# A helical minibinder against the putative prophage phiRv2 integrase

A histidine on one of the target's helices stood out in this site, because a serine, a phenylalanine and a leucine from the starting binder all converged on it. The target was the putative prophage phiRv2 integrase from Streptomyces, and the binder was a three-helix minibinder of 66 residues. All structures and binding effects described here were computed, not measured.

Target sequence: MANKKGRRRSFGSVRQLPSGRWQVRYRDPETGQLRPAEKTYPTKTDAQAALTHIESDITREQWSDPDAGAVNFEEYATAWLRDRKLADRTRERNESVVRLHILPTFGAGSLADVTTTRVRSWRGRLLAAGIGEPTVVKAYQLLRALMNTAVDDELIRRNPCRVKGADRYDVPERPILTVPEVFAVADSIAPRYRLLVLLAAFTTLRFGELAALRRRDIDLEGLTVTVRRAQAELQSGRLFDKAPKSAAGVRTVSFPAELFDEVTRHLEQFAAPGREGHVFVGPLGGQLRRSNFRDDWVKARKAAGVTSELHFHDLRHTGNTLASTAGASTRELMTRMGHSSSRAALIYQHMTSDRDRAIADRLGAMIREGGGETPRLGDVD

Starting binder sequence: MELSRRSREFIKRLKDPELRIFFRALDLAYQEMDEVVRRNGGDLSDEEFDRLFDLKFERILRRLER

Computed backbone of the complex, before any changes:
């Protein structure tokens, strides 16, 4: 046997698998632990040759090509920022953070000059200079993402951004809001986005689904919204709407009657004209973009007195909580979310329009009561 | 911080074990998405977020139901 148990552990070993193929294991030079190679081999000889090549590559360690990593950091970062699929405001923000907080330390050097020690020192200097922790975290996240691309491009061997905990603040659990808190946020945001907040919470539609809603998708008589499309973005940054990937994504969700005036007012004041007009448009009349909404969202959270930890997508979590309190079953929650359940494939159960209406009526009661506990399912019938 | 703790307390009060599993899966999917966003430089398009969230949630839910 090529690998005997025990004592003088070599760099690695080969073993035959039940299939008859040969597995290579070698010591990871960073962790010291044995790990399997990516491939298996048809013969022991092939596996031994592969182990020898892996050992040679590790012994050379310098085989992260010094010339590959000599690329200037600023030139690489500039191309990297240009090539990312990002909305214009997000790209501008990222360009600002890179310019102000990353390039002063790393811009004149090469990719290879970025080491874990320098990353740690750089982060410490930003904090010591009074740069707010959210900005320091953002700068670290951008640097790590850039260096991951450099690893993928084989310009460096390992990402030097390994400072534990540097990529987040402590946010231990996802926030949920009460009904009054949902309305406090809606009251605090720009009027054109008020209904966006309310529908996110009370119908649990995704941002992309809300952004793709058209006037014809709203039934004011039936008090429903129908999801037929979700917003997507081309590499160019142009927006378009596309059909959901699954049949479950096409769905109709009832909204509480208590939102009728909210919906009607929004359609009159802000929605684009015509049956195909988008329900949600930006102040210049263009289709809504998440990146253009972000500043309004941050301002509204602050004004409403809710945590800075609340993201817009957390409104779906709040909405599922409220619907559950209103008596929705797991299947009904999955249906409202546009998910097919594996259990639904085994048991034929569909949420009827009557059940969806009952859930919406109970959400309406919670709106009237200011977020009190929802009556048991069936109390409304 | 009050808002942050509410999800855990809500799950603790749920009597229906299917609902408890459902909301636990949602919470775990959001935690995984938080890591994805952080690793992608703090940015992720809404399309990618929704797509990855749905995949993670479904996988986690199946795991917890077993």
């Amino acid at each position: 046997m090529a690998n005997k148990k025990g004592r003088r552990r070599s760099f690695g070993s080969v073993r035959q698998l039940p299939s008859g193929r040969w597995q290579v294991r070698y010591r990871d030079p960073e962790t010291g632990q044995l790990r399997p190679a990516e491939k298996t081999y048809p013969t022991k000889t092939d596996a031994q040759a592969a182990l020898t090549h892996i050992e040679s590559d590790i012994t050379r360690e310098q085989w992260s090509d010094p010339d590959a990593g000599a690329v200037n950091f600023e030139e690489y970062a500039t191309a990297w920022l240009r090539d990312r699929k990002l909305a214009d405001r997000t790209r501008e923000r990222n360009e600002s953070v890179v310019r102000l907080h990353i390039l002063p330390t790393f811009g004149a050097g090469s990719l290879a000059d970025v080491t874990t020690t320098r990353v740690r020192s750089w982060r410490g200097r930003l904090l010591a200079a009074g740069i707010g922790e959210p900005t320091v975290v953002k700068a670290y996240q951008l640097l790590r993402a850039l260096m991951n691309t450099a690893v993928d491009d084989e310009l460096i061997r390992r990402n030097p951004c390994r400072v534990k905990g540097a990529d987040r603040y402590d946010v231990p659990e996802r926030p949920i809001l009460t009904v009054p808190e949902v309305f406090a946020v809606a009251d605090s945001i720009a009027p054109r986005y008020r209904l966006l907040v309310l529908l996110a919470a009370f119908t649990t539609l995704r941002f992309g689904e809300l952004a793709a809603l058209r006037r014809r998708d709203i039934d004011l008589e039936g008090l429903t919204v129908t999801v037929r499309r979700a917003q997507a973005e081309l590499q160019s940054g142009r927006l378009f709407d596309k059909a959901p990937k699954s049949a479950a994504g096409v769905r109709t969700v009832s909204f509480p009657a208590e939102l009728f005036d909210e919906v009607t007012r929004h359609l009159e004041q802000f929605a684009a004209p015509g049956r195909e007009g988008h329900v949600f448009v930006g102040p210049l009349g263009g289709q809504l973009r998440r990146s253009n909404f972000r500043d309004d969202w941050v301002k509204a959270r602050k004004a409403a007195g809710v945590t800075s930890e609340l993201h817009f997508h957390d409104l779906r979590h709040t909405g599922n909580t409220l619907a559950s309190t209103a008596g929705a079953s797991t299947r009904e929650l999955m249906t409202r979310m546009g998910h097919s359940s594996s259990r639904a494939a085994l048991i034929y159960q569909h949420m009827t329009s009557d059940r969806d209406r009952a859930i919406a009526d109970r959400l309406g009661a919670m709106i009237r009561e200011g977020g009190g506990e929802t009556p048991r399912l069936g109390d409304v019938d | 911080m009050e808002l942050s703790r509410r999800s855990r307390e809500f799950i603790k009060r749920l009597k229906d074990p299917e609902l408890r599993i459902f909301f636990r899966a949602l919470d775990l999917a959001y935690q995984e998405m938080d890591e994805v966003v952080r690793r992608n430089g703090g940015d992720l398009s809404d399309e990618e977020f929704d797509r990855l969230f749905d995949l993670k949630f479904e996988r986690i839910l199946r795991r917890l139901e077993r």

In the starting model, binder S7, F23 and L26 met that histidine, target H317. Binder helix 1 ran along the target loop around E173 and I176, helix 2 lay against target N320 and L333, and helix 3 reached target R206, R290 and H339. Each variant was made from the best design so far and compared with it.

## Helix 1 and the aromatic contacts

For the binder carrying R8N/E9R, predicted association with the target was favored over the starting design. Binder R8 had formed a salt bridge with target E173, whereas N8 stayed against that residue and hydrogen-bonded to it, including through the backbone. Position 9 had no steady contact before or after. The pose shifted, adding salt bridges from binder D34 to target R174 and from binder D50 to target R206, so the benefit may have come partly from repositioning. Both swaps were carried forward.

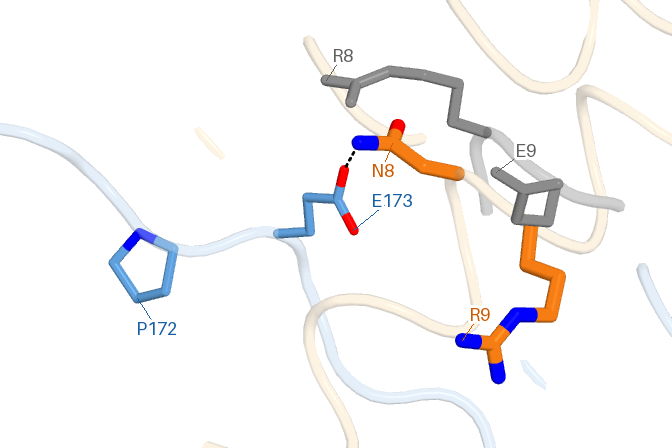
R8N/E9R beside target P172 and E173, with old side chains in gray, new ones in orange and target residues in blue. These views use one predicted model apiece and draw its polar contacts as dashes; the discussion ignores those that don't recur across predictions.

When the binder took on F10Y/F49L, its engagement with the target was predicted to be impaired. Y10 kept the contact with target T321 and added hydrogen bonds to S324 and T325. Binder F49 had rested on target H313, while L49 only grazed R290, and binder L3 lost target P175. The new hydrogen bonds apparently did not make up for the other changes, and the pair was dropped.

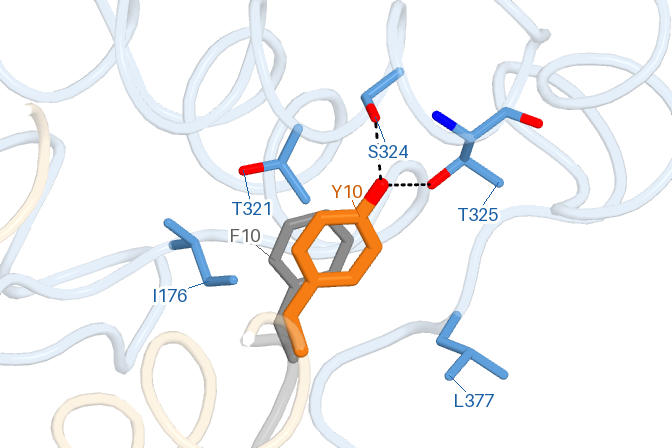
F10Y among target I176, T321, S324 and T325.

## The binder loop and helix 3

The computed effect of G41W/E65D on binding, judged against the best design so far, was a large reduction. W41 leaned on target K138, where glycine had made no steady contact, and D65 kept the salt bridge to target R343. These contacts did not explain the result. One possibility is that a bulky tryptophan strained a loop shape that glycine adopts easily.

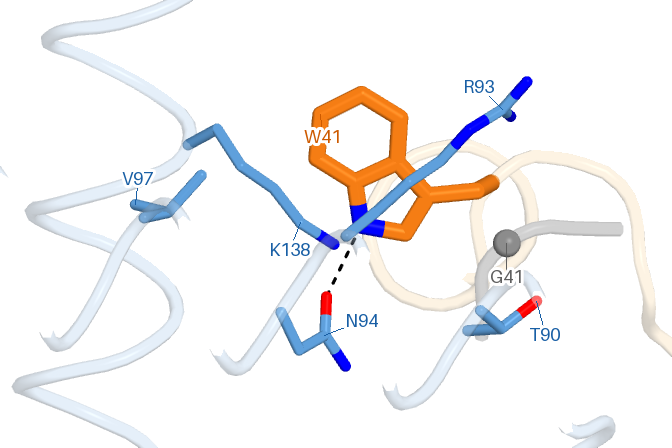
G41W near target T90, N94 and K138.

In the presence of S4W/D34K/E58R, modelled binding appeared greatly diminished, and the binder could not be placed reliably. S4 had only brushed target E173, but D34 had paired with target R174, and E58 had hydrogen-bonded to target H339 and S342. Reversing both charges plausibly disrupted those contacts, though the large tryptophan could also have contributed.

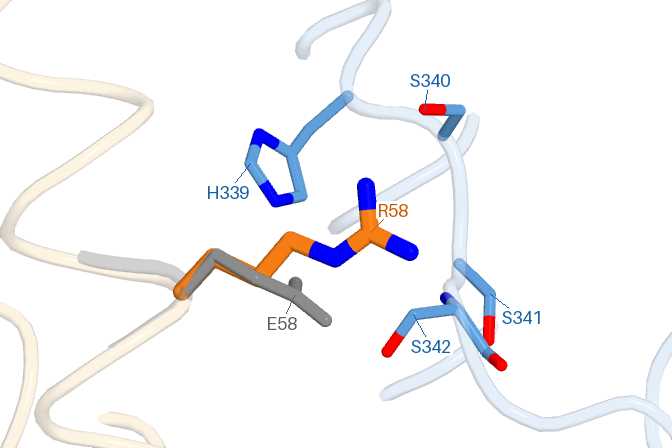
E58R, with the variant laid onto the earlier design's pose, beside target H339, S341 and S342.

With G41M/E47Y/R51N, predicted association was disfavored relative to the best design so far. M41 found new contacts with target K138 and L142, and position 51 still just skimmed target K245. Y47 lay against target A232 and K242, replacing the glutamate's salt bridge to K242 with a hydrogen bond. Binder D50 and E65 also lost their salt bridges, so the added packing may have been a poor exchange for charge pairing.

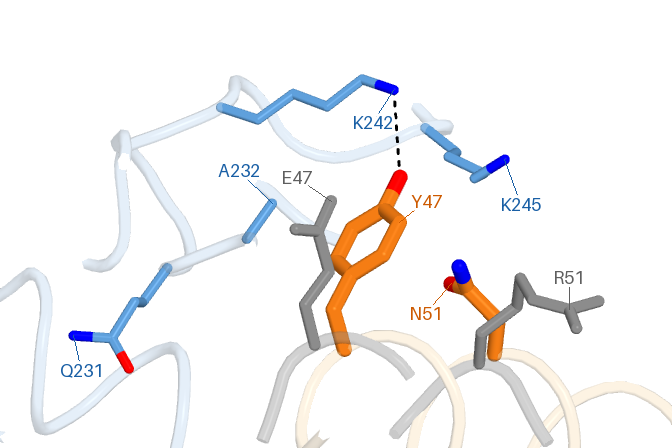
E47Y/R51N alongside target A232, K242 and K245.

## The target-facing sides of helices 1 and 2

Once the binder took on F10K/F23H/E65Q, its engagement was expected to be impaired. K10 gave up the phenylalanine's packing on target T321, and Q65 lost the salt bridge to target R343. Binder F23 had touched target N320, T321, S324 and L333, while H23 kept N320 and S324 and hydrogen-bonded to the latter. Binder R6 also came away from target I176. Loosening of helix 1 was a plausible cause, but no single swap could be blamed.

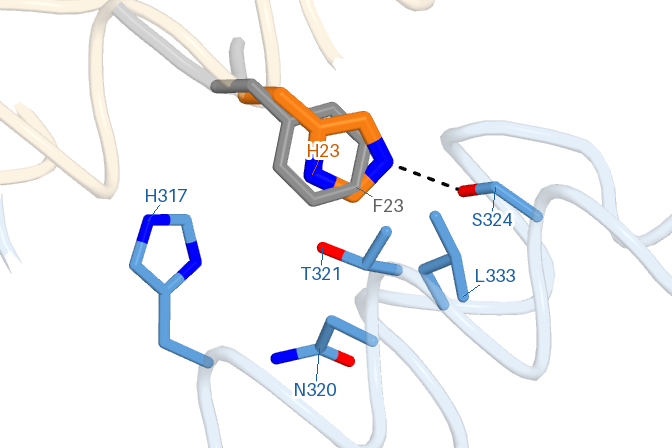
F23H surrounded by target H317, N320, T321, S324 and L333.

The predicted effect of R5D/R6F/Q31R was a large reduction in binding. Binder R6 had made a salt bridge with target E181 and a hydrogen bond to the backbone of I176, and F6 retained only the packing on I176. Positions 5 and 31 kept their earlier contacts, while the pose shifted and binder Y30 left target H313. This suggested that the arginine's polar contacts had helped hold the binder in register.

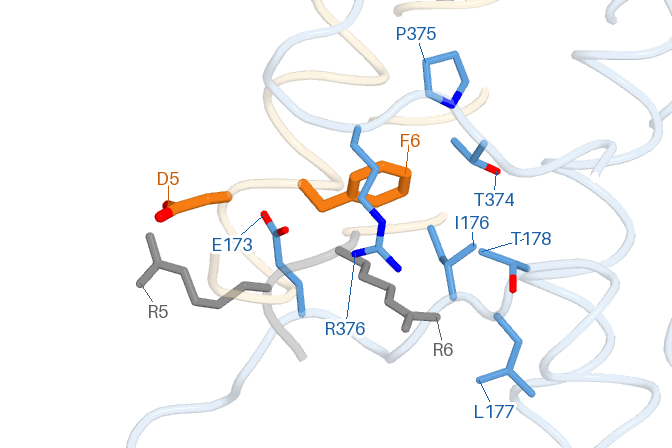
R6F and R5D near target E173, I176, L177 and T178.

In the presence of R39L/L61M, computed binding appeared essentially unaffected. Neither position had made a steady contact before. L39 now settled against target K138, Q141 and L142 and made a backbone hydrogen bond to N94, while M61 grazed target M334. Lost salt bridges at binder D50 and E65 may have offset those gains. The R8N/E9R binder remained the best design so far.

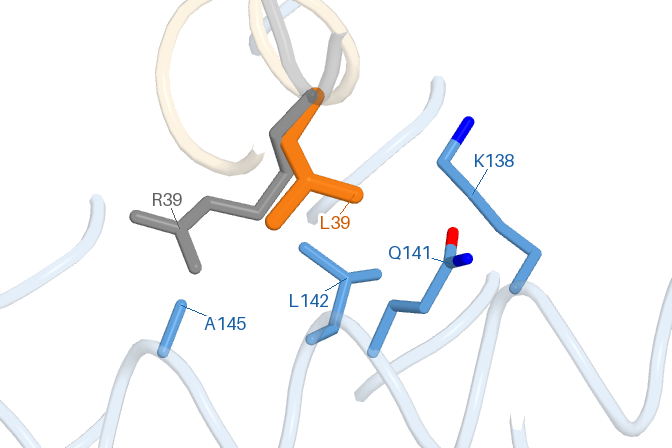
R39L, with the old binder laid onto the new pose, near target K138, Q141 and L142.

For the binder carrying F23H/L44I, predicted association was favored over the best design so far. H23 gave up target L333, stayed against N320, T321 and S324, and gained a hydrogen bond to S324. Position 44 had no steady contact with either side chain. Elsewhere, binder D34 and D46 gained hydrogen bonds to target H311 and H313, respectively. The salt bridge from binder D50 to target R206 was lost again, so it seemed dispensable.

Histidine offers a flat ring that can also hydrogen-bond, which probably suited this polar patch. The earlier setback with F23H may therefore have come from F10K or E65Q, although F23H was never tested alone. F23H and L44I were both carried forward.

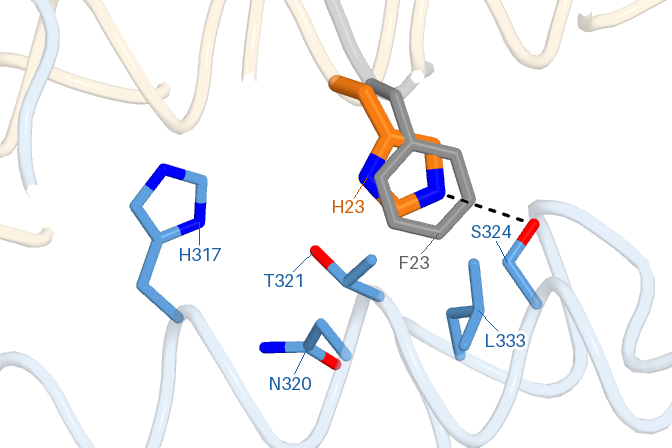
F23H facing target N320, T321, S324 and L333.

## Where helices 2 and 3 meet

When the binder took on R9L/D46P/F49L, its engagement was predicted to be enhanced. Position 9 still had no steady contact. P46 kept the aspartate's packing on target F207 and R290 but lost its salt bridge to R290 and hydrogen bond to H313. L49 rested on target R290 instead of H313, and binder D34 and V37 gained packing on target H311.

Proline often fits the beginning of a helix and may have steadied helix 3. F49L had earlier been part of a losing pair, so its own contribution remained uncertain. All three swaps were carried forward.

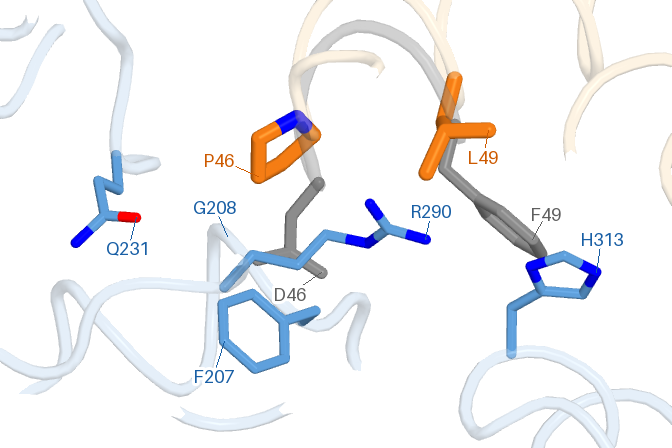
D46P/F49L beside target F207, R290 and H313.

The modelled effect of R38A/G41N on binding, judged against the best design so far, was about neutral. A38 lost the arginine's salt bridge to target E309. Binder G41 had only brushed target R294, whereas N41 lay against K85 and hydrogen-bonded to its backbone. The loss and gain may have cancelled, or both may have mattered little. Neither swap was kept.

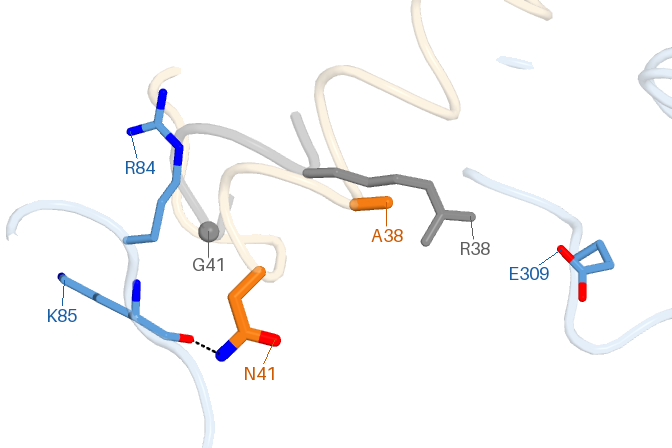
G41N and R38A near target R84, K85 and E309.

In the presence of M33H/R38S, predicted binding appeared greatly diminished. H33 sat more fully on target H313 than methionine had, while S38 lost the salt bridge to target E309. Binder F22 came off target N320 and M337, and binder V37 came off H311. Since losing R38 had been tolerated alongside G41N, this wider loss of packing seemed the likelier explanation.

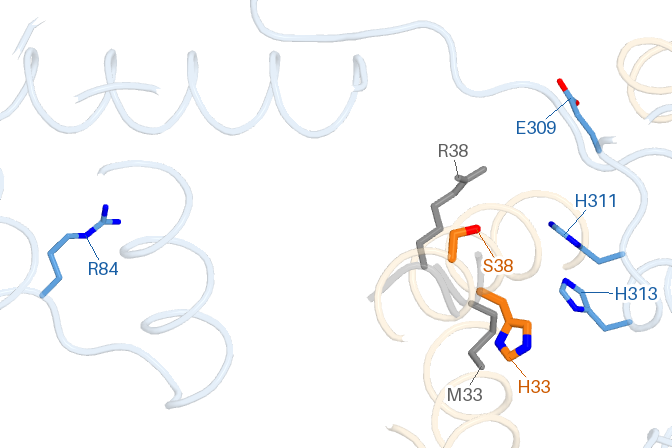
R38S and M33H near target E309, H311 and H313.

With P46R/D50N, computed association was strongly disfavored relative to the best design so far, and no trustworthy binding arrangement emerged. P46 had rested on target F207 and R290, and D50 on target R206. Adding a positive charge and removing a negative one beside these arginines probably made the surfaces electrostatically mismatched.

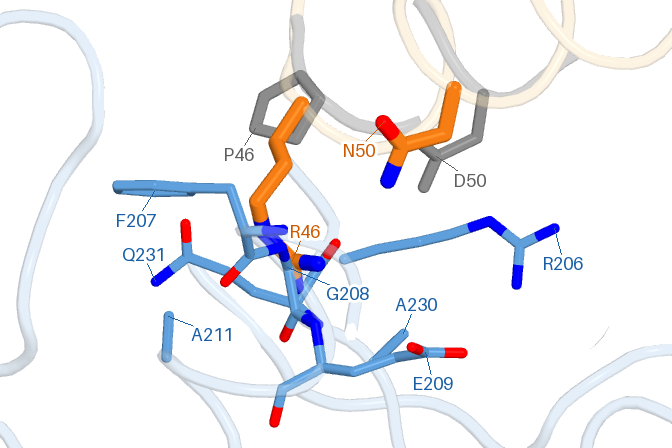
P46R/D50N, with the variant laid onto the earlier design's pose, beside target R206, F207 and Q231.

## The target loops around R174 and H311

Once the binder took on S7V/E18Y/D34Y, its engagement was expected to be severely impaired. V7 kept target E173 and added contacts with I176 and H317. However, Y18 lost the glutamate's salt bridge to target R343 and scarcely reached T330. Y34 still lay on target R174 and H311, without the aspartate's salt bridge or hydrogen bond. Extra nonpolar contact apparently could not replace those polar interactions, and the swaps were dropped.

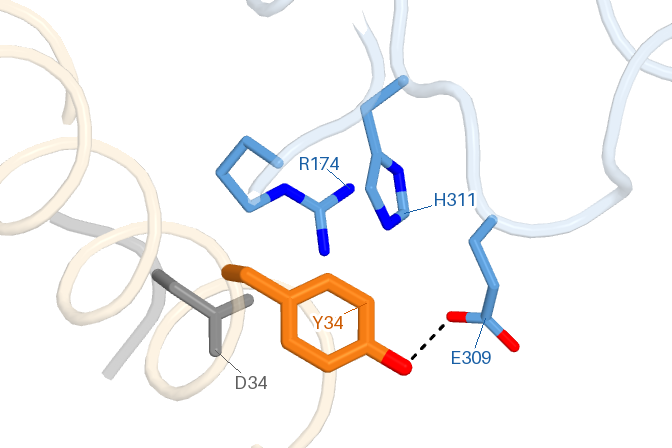
D34Y among target R174, E309 and H311.

## The whole interface

The overall best design came from the R9L/D46P/F49L variant. It differed from the start by R8N/E9L/F23H/L44I/D46P/F49L, was predicted to bind far better, and had a confidently modelled interface.

Final binder sequence: MELSRRSNLFIKRLKDPELRIFHRALDLAYQEMDEVVRRNGGDISPEELDRLFDLKFERILRRLER

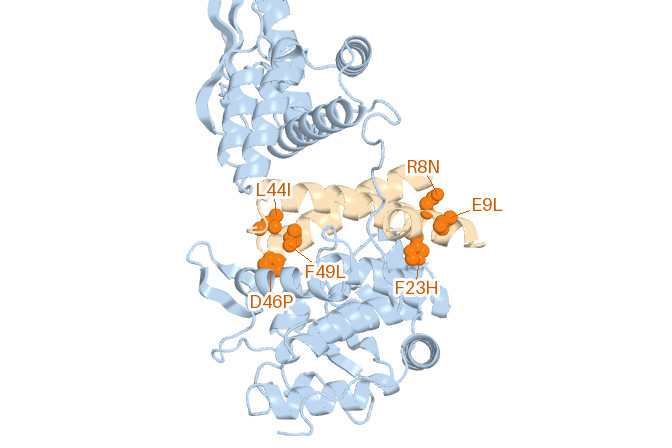
The final complex, with the target in pale blue, the binder in pale orange and side chains that differ from the start as orange spheres.

The predictions favored a nonpolar core, with binder F10 on target T321, F22 on L333, M334 and M337, and L26 and Y30 around H317. Within that framework they favored a polar ring at binder position 23 beside target S324, a small amide at 8 beside E173, and proline at 46 with leucine at 49 against R290. Because swaps came in groups, each preference was an inference.

Around the core, the favored designs kept binder R6 by target E181 and I176, and acidic side chains at binder 18, 34, 47, 50, 54 and 58, facing target R343, R174, K242, R206 and H339. The predictions went against variants that put lysine or arginine at binder 10, 34, 46 or 58, replaced salt-bridging residues with aromatics, or placed tryptophan or methionine at loop position 41.